# A nanobody against an Elizabethkingia GLPGLI family protein

The target, possibly one domain of the full protein: MKIIYEMKMGNISENKDTSIYYYDLIFDKNSSIYADSNAKAYYDYIAKERGNYRLLMRSPKGKGSAYKENGKLIVSQPIGRDMYSYDEPALKWVIINEKKKKIGDYDCILAKTSTDTGIIFYAWFTPKIPIPEGPFRFKGLAGVILEVYNEINTIHISAIEIRKSNAGIYPLQYPKVYHVSKKDFLDKRKTFIANPKVEAPLDFIIKETDSGFESKKTVHKSINPNYLLD

The starting nanobody (VHH, 113 residues): QVQLQESGGGLVQPGGSLRLSCAASGTIFGFFSMGWYRQAPGKERELVASISGSGYEAYAESVEGRFTISRDNVKNTLYLQMNSLKPEDTAMYYCRDYESDSWGQGTQVTVSS

Here is the predicted structure of the unmutated complex.
């Protein structure tokens, strides 16, 4: 089964300064892969070319992924140029019975969780698809999560399409992955955000001038949107 | 089809404990999601606790820390351990199998001094 999620980030209430991302969740009863809608094809292409590729495919907006097999969730996220993976502990959910919602044809139940970093998220899940799946790390309810948002609604993930799929379920084929603890990942990412020039990928801007060409180092300014979901 | 039978309800004093059981029959194995619901007189049926096919548990805020859902996949039995019971927990308790959308007949829990 496949769900396409739309993730909005920023000032969603006023529809200002909003970034939009699209993710595919491909899952069955035992396993899932969650990634940017273009990421699977992109990383399969890179793996096939064995590092001799020219970028004939546009790189995905988000490079991270979440792979689940038999209840074990492994998250992969970039810091600068490097890809890290870690075991993602399960979220603890509290069911909220005071509110009801129907999303498409699905009756949904509200649940609340607090993440490792203390951020409160709300999720609407449907028991009509009784598989404990959802976007990124938001999983483990007795049904599929169709909507997730943080308490202040600056991050909002919505299912926009649900369909049958026979696509393969396997981890994204990153060229190199550093396997670490979640704690070490969060510490390293915190250091990177505080000082991005030390660990950021370096780009070069080549500029024509009256006397020839100049090259200038720049720091790649990118935010992995999934880092805000821990 | 799946058939569900609850047991273990009864009358208990405030602060007491009960353990509910839900025996499942049919072609059910330990990869299905299940839940416990309750319905007090004059109220709608509400989800009390759920367990996913992978074993993840979720609880209503009103029972968090007092109730524990569990499942024995060998016996195909769902349990609800209810501790520190309050008069507000008085209700008919139902188990549900989400895949078959089957309900049990219910077991009455009454918490009264």
């Amino acid at each position: 089964m496949k769900i396409i999620y739309e993730m909005k980030m920023g000032n969603i209430s006023e529809n200002k300064d909003t970034s939009i991302y699209y993710y595919d969740l491909i899952f069955d009863k035992n396993s899932s892969i969650y990634a940017d809608s273009n990421a699977k094809a992109y990383y399969d292409y890179i793996a096939k070319e064995r590092g001799n590729y020219r970028l004939l495919m546009r790189s995905p907006k988000g490079k991270g992924s979440a792979y689940k097999e038999n209840g074990k969730l492994i998250v992969s996220q970039p810091i600068g140029r490097d890809m890290y993976s870690y075991d993602e502990p399960a979220l603890k959910w509290v069911i909220i019975n005071e509110k009801k919602k129907k999303i498409g044809d699905y009756d949904c139940i509200l649940a609340k969780t607090s993440t490792d970093t203390g951020i409160i998220f709300y999720a609407w899940f449907t028991p009509k698809i009784p598989i404990p799946e959802g976007p990124f790390r938001f999983k483990g309810l007795a049904g599929v999560i169709l909507e997730v948002y943080n308490e202040i609604n600056t991050i909002h993930i919505s299912a926009i399409e649900i369909r049958k799929s026979n696509a393969g379920i396997y981890p994204l084929q990153y060229p190199k992955v550093y396997h670490v603890s979640k704690k070490d990942f969060l510490d390293k990412r915190k250091t990177f955000i505080a000082n991005p020039k030390v660990e950021a990928p370096l780009d070069f801007i080549i500029k024509e001038t009256d006397s020839g060409f100049e090259s200038k180092k720049t720091v790649h300014k990118s935010i992995n949107p999934n880092y805000l979901l821990d | 089809q799946v058939q569900l039978q609850e047991s273990g309800g009864g009358l208990v004093q405030p602060g007491g404990s009960l353990r509910l059981s839900c025996a499942a029959s049919g072609t059910i194995f330990g990869f299905f999601s299940m839940g416990w619901y309750r319905q007090a007189p004059g109220k709608e049926r509400e989800l009390v606790a759920s367990i996913s096919g992978s074993g993840y548990e979720a609880y209503a805020e009103s029972v968090e820390g007092r109730f524990t859902i569990s499942r024995d996949n060998v016996k195909n039995t769902l349990y609800l351990q209810m501790n520190s019971l309050k008069p507000e927990d008085t209700a008919m308790y139902y188990c549900r199998d989400y895949e078959s959308d089957s309900w049990g007949q219910g077991t009455q829990v009454t918490v009264s001094s």

The site is mostly loops. The binder's framework and CDR2 lie along target residues K92 to N97, with backbone hydrogen bonds to I95 and N97. The CDRs cover a nonpolar patch formed by the target's P127, P130, P132 and A142, and binder glutamates pair with target lysines K29, K92 and K100.

All structures and binding effects here are computed, not measured. Numbering is sequential along each chain, not an antibody scheme. Substitutions are always in the binder, and each variant is compared with the working design, the best one so far.

## The CDRs and the proline patch

Y98->E replaces a CDR3 ring that rests against the target's P127 and A142. Where this substitution is made, predicted affinity drops sharply. The model finds no reliable docking, possibly because a carboxylate would have to shed water beside nonpolar residues that offer nothing in return.

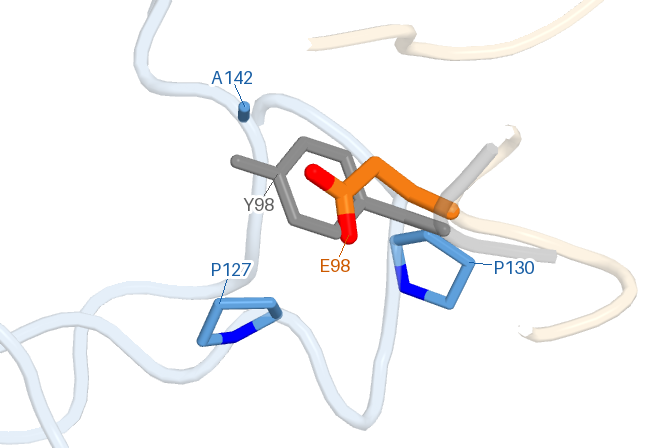
Y98->E near the target's P127, P130 and A142, with the old side chain gray, the new one orange and target residues blue. These views use one predicted model apiece and draw its polar contacts as dashes; the text counts only contacts that most of the models share.

S33 in CDR1 hydrogen-bonds to the backbone of the target's P130 and contacts A142. As for S33->K, the binder ends up with much worse predicted binding. Its placement becomes uncertain, and the likely trouble is a long, charged side chain where a small hydroxyl fitted.

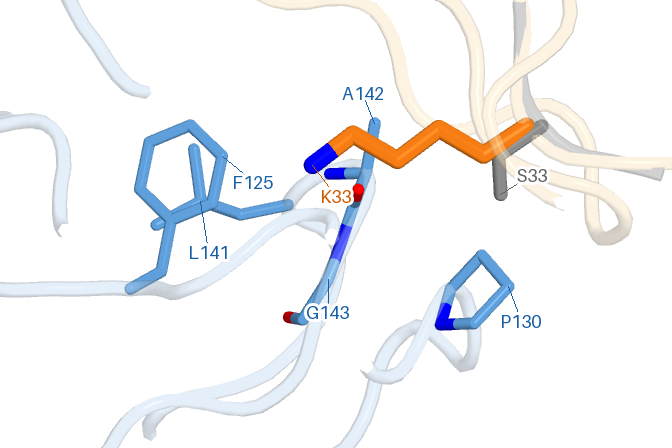
S33->K laid onto the earlier pose, with the target's F125, P130, L141 and A142.

I51->V + A58->G trims CDR2, where I51 grazes the target's A142 and A58 sits against W93 and I95. For this variant, computed affinity declines steeply. No dependable complex emerges. Losing the alanine methyl could loosen the fit, but the effect cannot be separated from that of the valine.

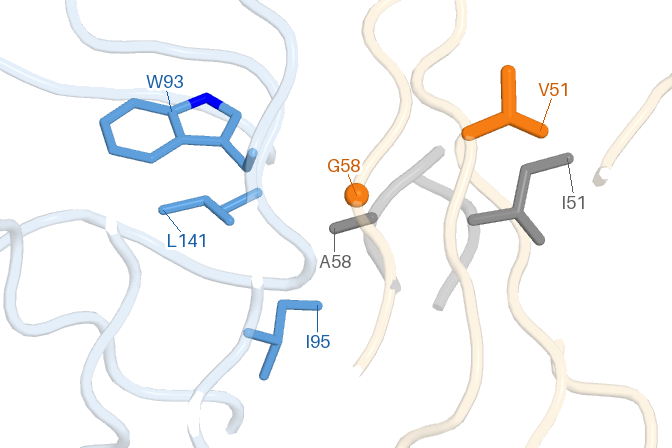
I51->V + A58->G with the target's W93, I95 and L141.

S52 in CDR2 lies against the target's P132. The next variant modeled is S52->F, and it appears to impair binding severely. The model cannot settle on a pose. Aromatic rings often pair well with proline, but this spot probably has no room for one.

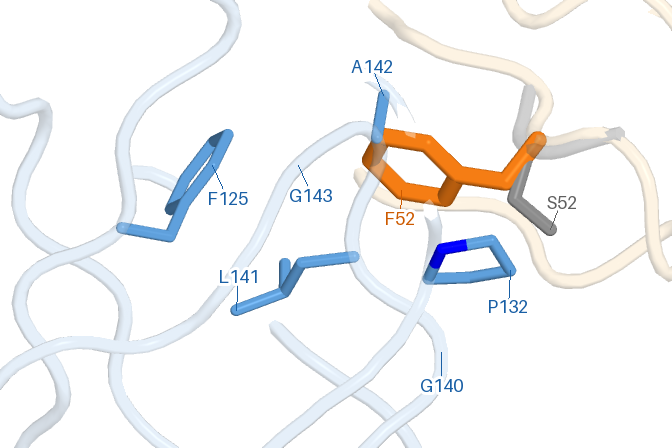
S52->F laid onto the earlier pose, with the target's F125, P132 and G140 to G143.

E99->Y removes the CDR3 carboxylate that forms a salt bridge with the target's K29. It seems to hurt predicted binding badly. With no trustworthy pose to inspect, the lost charge pair and the added bulk are both plausible causes.

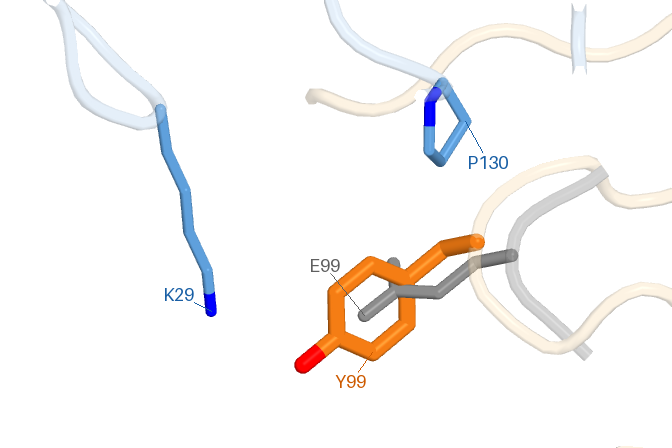
E99->Y with the target's K29 and P130.

S50 in CDR2 only brushes the target's I95 and A142. Where S50->G is made, modeled affinity falls a long way. The docking becomes unreliable, which such faint contacts do not explain.

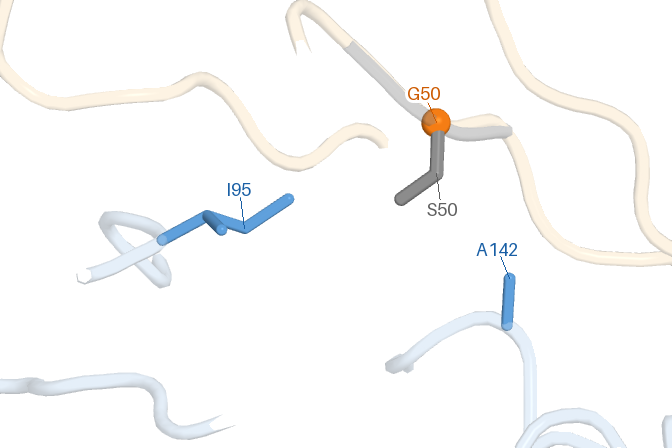
S50->G laid onto the earlier pose, with the target's I95 and A142.

S52->K returns to the serine beside the target's P132. With lysine there, the binder is expected to bind far worse. Again no convincing complex forms. Phenylalanine and lysine differ in chemistry but are both much larger than serine, which suggests a size limit.

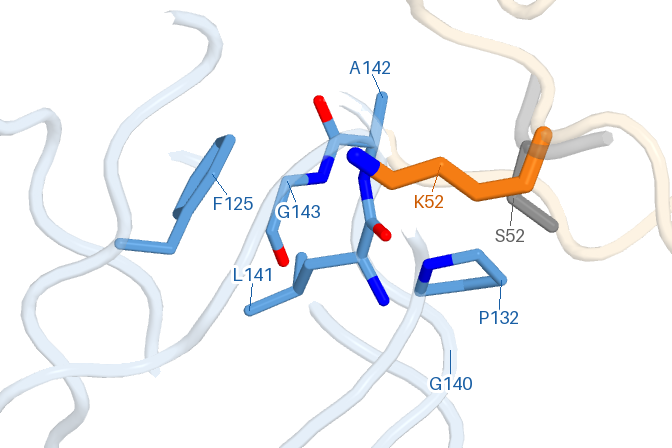
S52->K laid onto the earlier pose, with the target's F125, P132 and G140 to G143.

S50->H + Y98->N changes both the serine near the target's I95 and A142 and the ring against P127 and A142. For this pair, predicted affinity declines heavily. The binding mode is left unresolved. Histidine may crowd its position, or asparagine may be too polar for the patch. The working design is still the starting sequence.

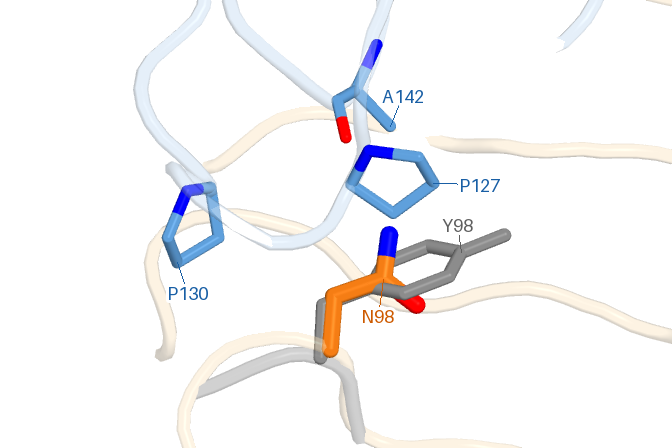
Y98->N from the S50->H + Y98->N variant, laid onto the earlier pose with the target's P127, P130 and A142.

## The CDR2 turn

G53 has no consistent contact with the target. Here the model evaluates G53->S, and it appears to enhance binding. The serine just reaches the target's P132. Over in CDR3, D101 gains a salt bridge with the target's K128, although the binder's R96 also comes near that like charge. Serine may restrain the turn and shift how the whole binder sits. It joins the working design.

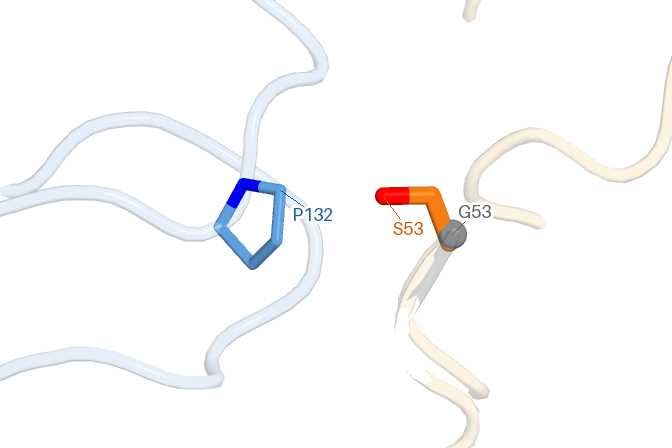
G53->S beside the target's P132.

S54->E alters the neighboring serine, which lightly touches the target's K68 and P132. It seems to help predicted binding a great deal. The glutamate lies against K68, G71 and P132 and forms a salt bridge with K68, while the binder's Y56 loses its hydrogen bond to the G71 backbone. Glutamate's reach and charge probably more than repay that loss, and it is carried forward.

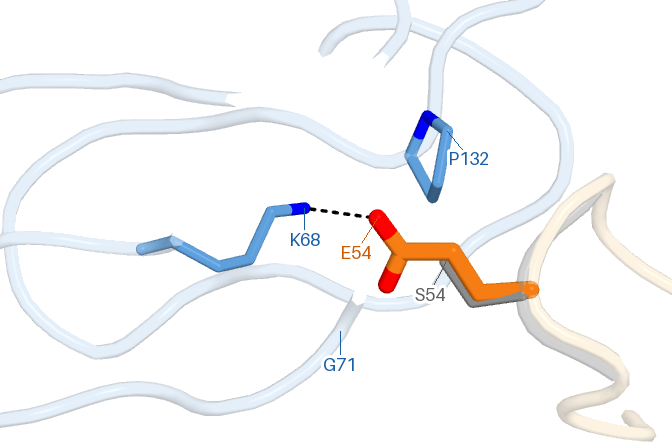
S54->E with the target's K68, G71 and P132.

## Aromatic side chains in CDR3 and CDR2

Y98->G removes a ring that now contacts the target's P127, P130 and A142. Where this is done, predicted affinity is roughly preserved. Glycine keeps only a faint contact with P130, and the E99 salt bridge to the target's K29 disappears. However, the binder's F32 moves against K29 and P130, and S33 gains a backbone-to-backbone hydrogen bond with P130.

CDR1 apparently compensates, so neither the ring nor that salt bridge is indispensable in this background. The earlier losses at 98 and 99 may owe more to what was introduced than to what was removed. The working design keeps Y98.

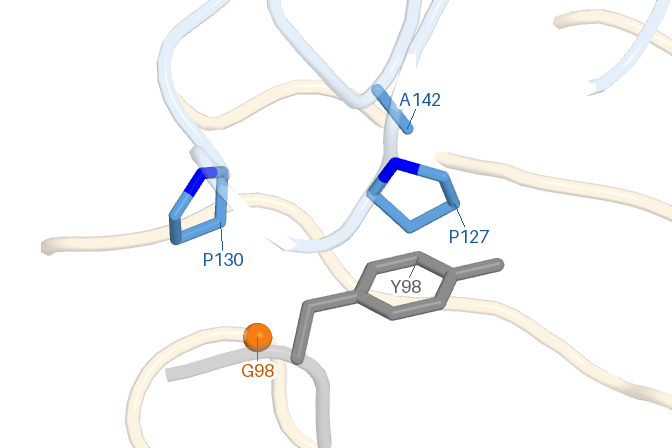
Y98->G with the target's P127, P130 and A142.

Y56->G + Y98->F changes two tyrosines, the first against the target's A90 and G140, the second against P127, P130 and A142. With both substitutions, the binder ends up binding better in the model. G56 only skims G140, while F98 keeps the tyrosine's contacts. Phenylalanine may suit the nonpolar patch, or glycine may relax the turn, but neither is tested alone. Both enter the working design.

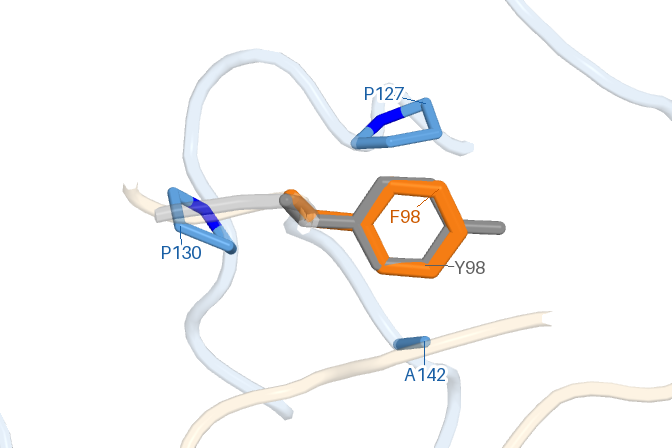
Y98->F from the Y56->G + Y98->F variant, with the target's P127, P130 and A142.

## Positions 53 and 54 together

S53->M + E54->K replaces the serine that skirts the target's P130 and P132 and the glutamate paired with K68. For this variant, computed affinity declines markedly. M53 contacts the target's K29, I131 and P132. K54 hydrogen-bonds to N30 and still touches P132, but leaves K68 and G71. The binder's D101 and R96 both lose their interactions with K128. Charge reversal beside K68 is a likely cause, though methionine may also displace the binder.

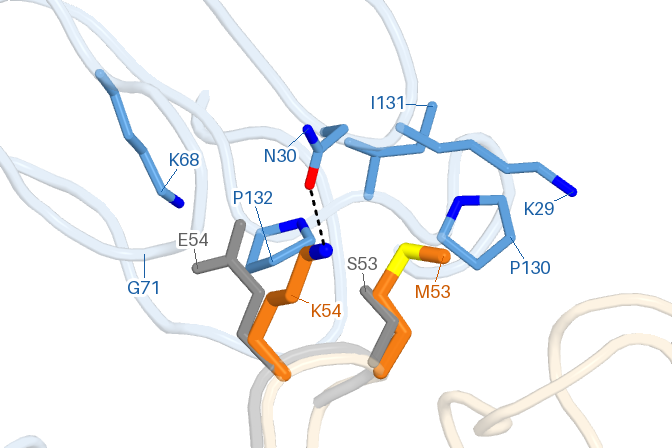
S53->M + E54->K with the target's K29, N30, K68, G71 and P130 to P132.

S53->N + E54->A changes the same serine near P132 and the same partner of K68. When modeled, this pair appears to impair binding. N53 rests against the target's P132, which A54 only grazes, and the K68 salt bridge is gone. The smaller penalty fits removing an attraction without adding a repulsion, though position 53 differs too. The working design retains S53 and E54.

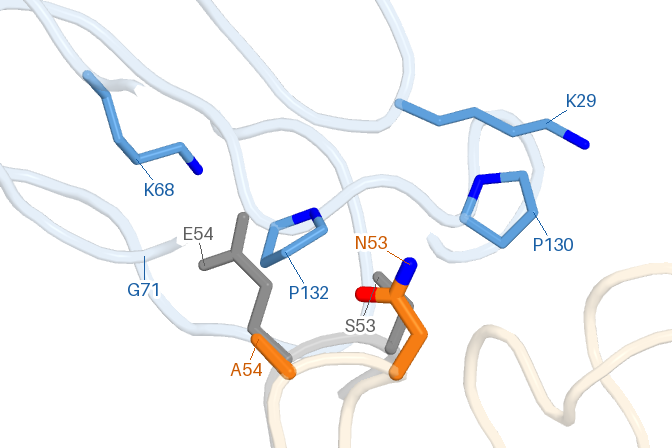
S53->N + E54->A with the target's K29, K68, G71, P130 and P132.

## The whole interface

The best design carries G53->S + S54->E + Y56->G + Y98->F. It has a confidently modeled interface and is predicted to bind far better than the start.

Its sequence: QVQLQESGGGLVQPGGSLRLSCAASGTIFGFFSMGWYRQAPGKERELVASISSEGGEAYAESVEGRFTISRDNVKNTLYLQMNSLKPEDTAMYYCRDFESDSWGQGTQVTVSS

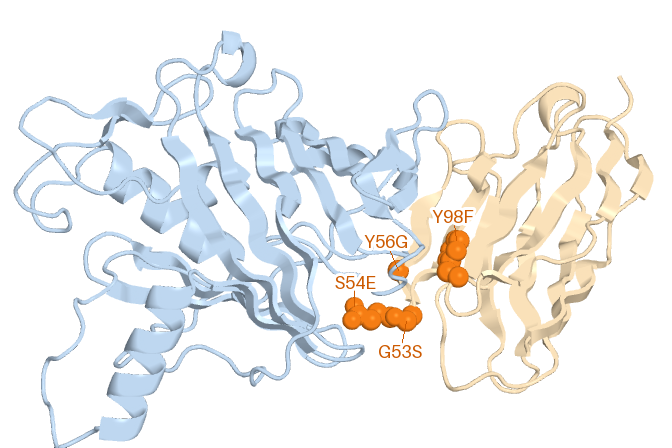
The final complex, with the target pale blue, the binder pale orange and side chains that differ from the start as orange spheres.

The predictions favor a binder that fits closely against the target's proline patch and offers acidic side chains to the surrounding lysines. Glutamate at 54, facing K68, gives the largest single gain. The binder's E44, E61, E64, E99 and D101 pair with K100, K112, K92, K29 and K128, respectively. L47, Y59 and E61 supply backbone hydrogen bonds along the target's I95 to N97, although no framework position is varied here.

Near the patch, the model prefers small side chains: serine at 33, 50, 52 and 53, with A58 and I51 best left alone. Position 98 suits a nonpolar ring, though glycine is tolerated, and 56 can do without its tyrosine, at least alongside F98. The predictions argue against bulk at 33 or 52, glycine at 50, a carboxylate at 98, tyrosine at 99, and giving up the negative charge beside K68.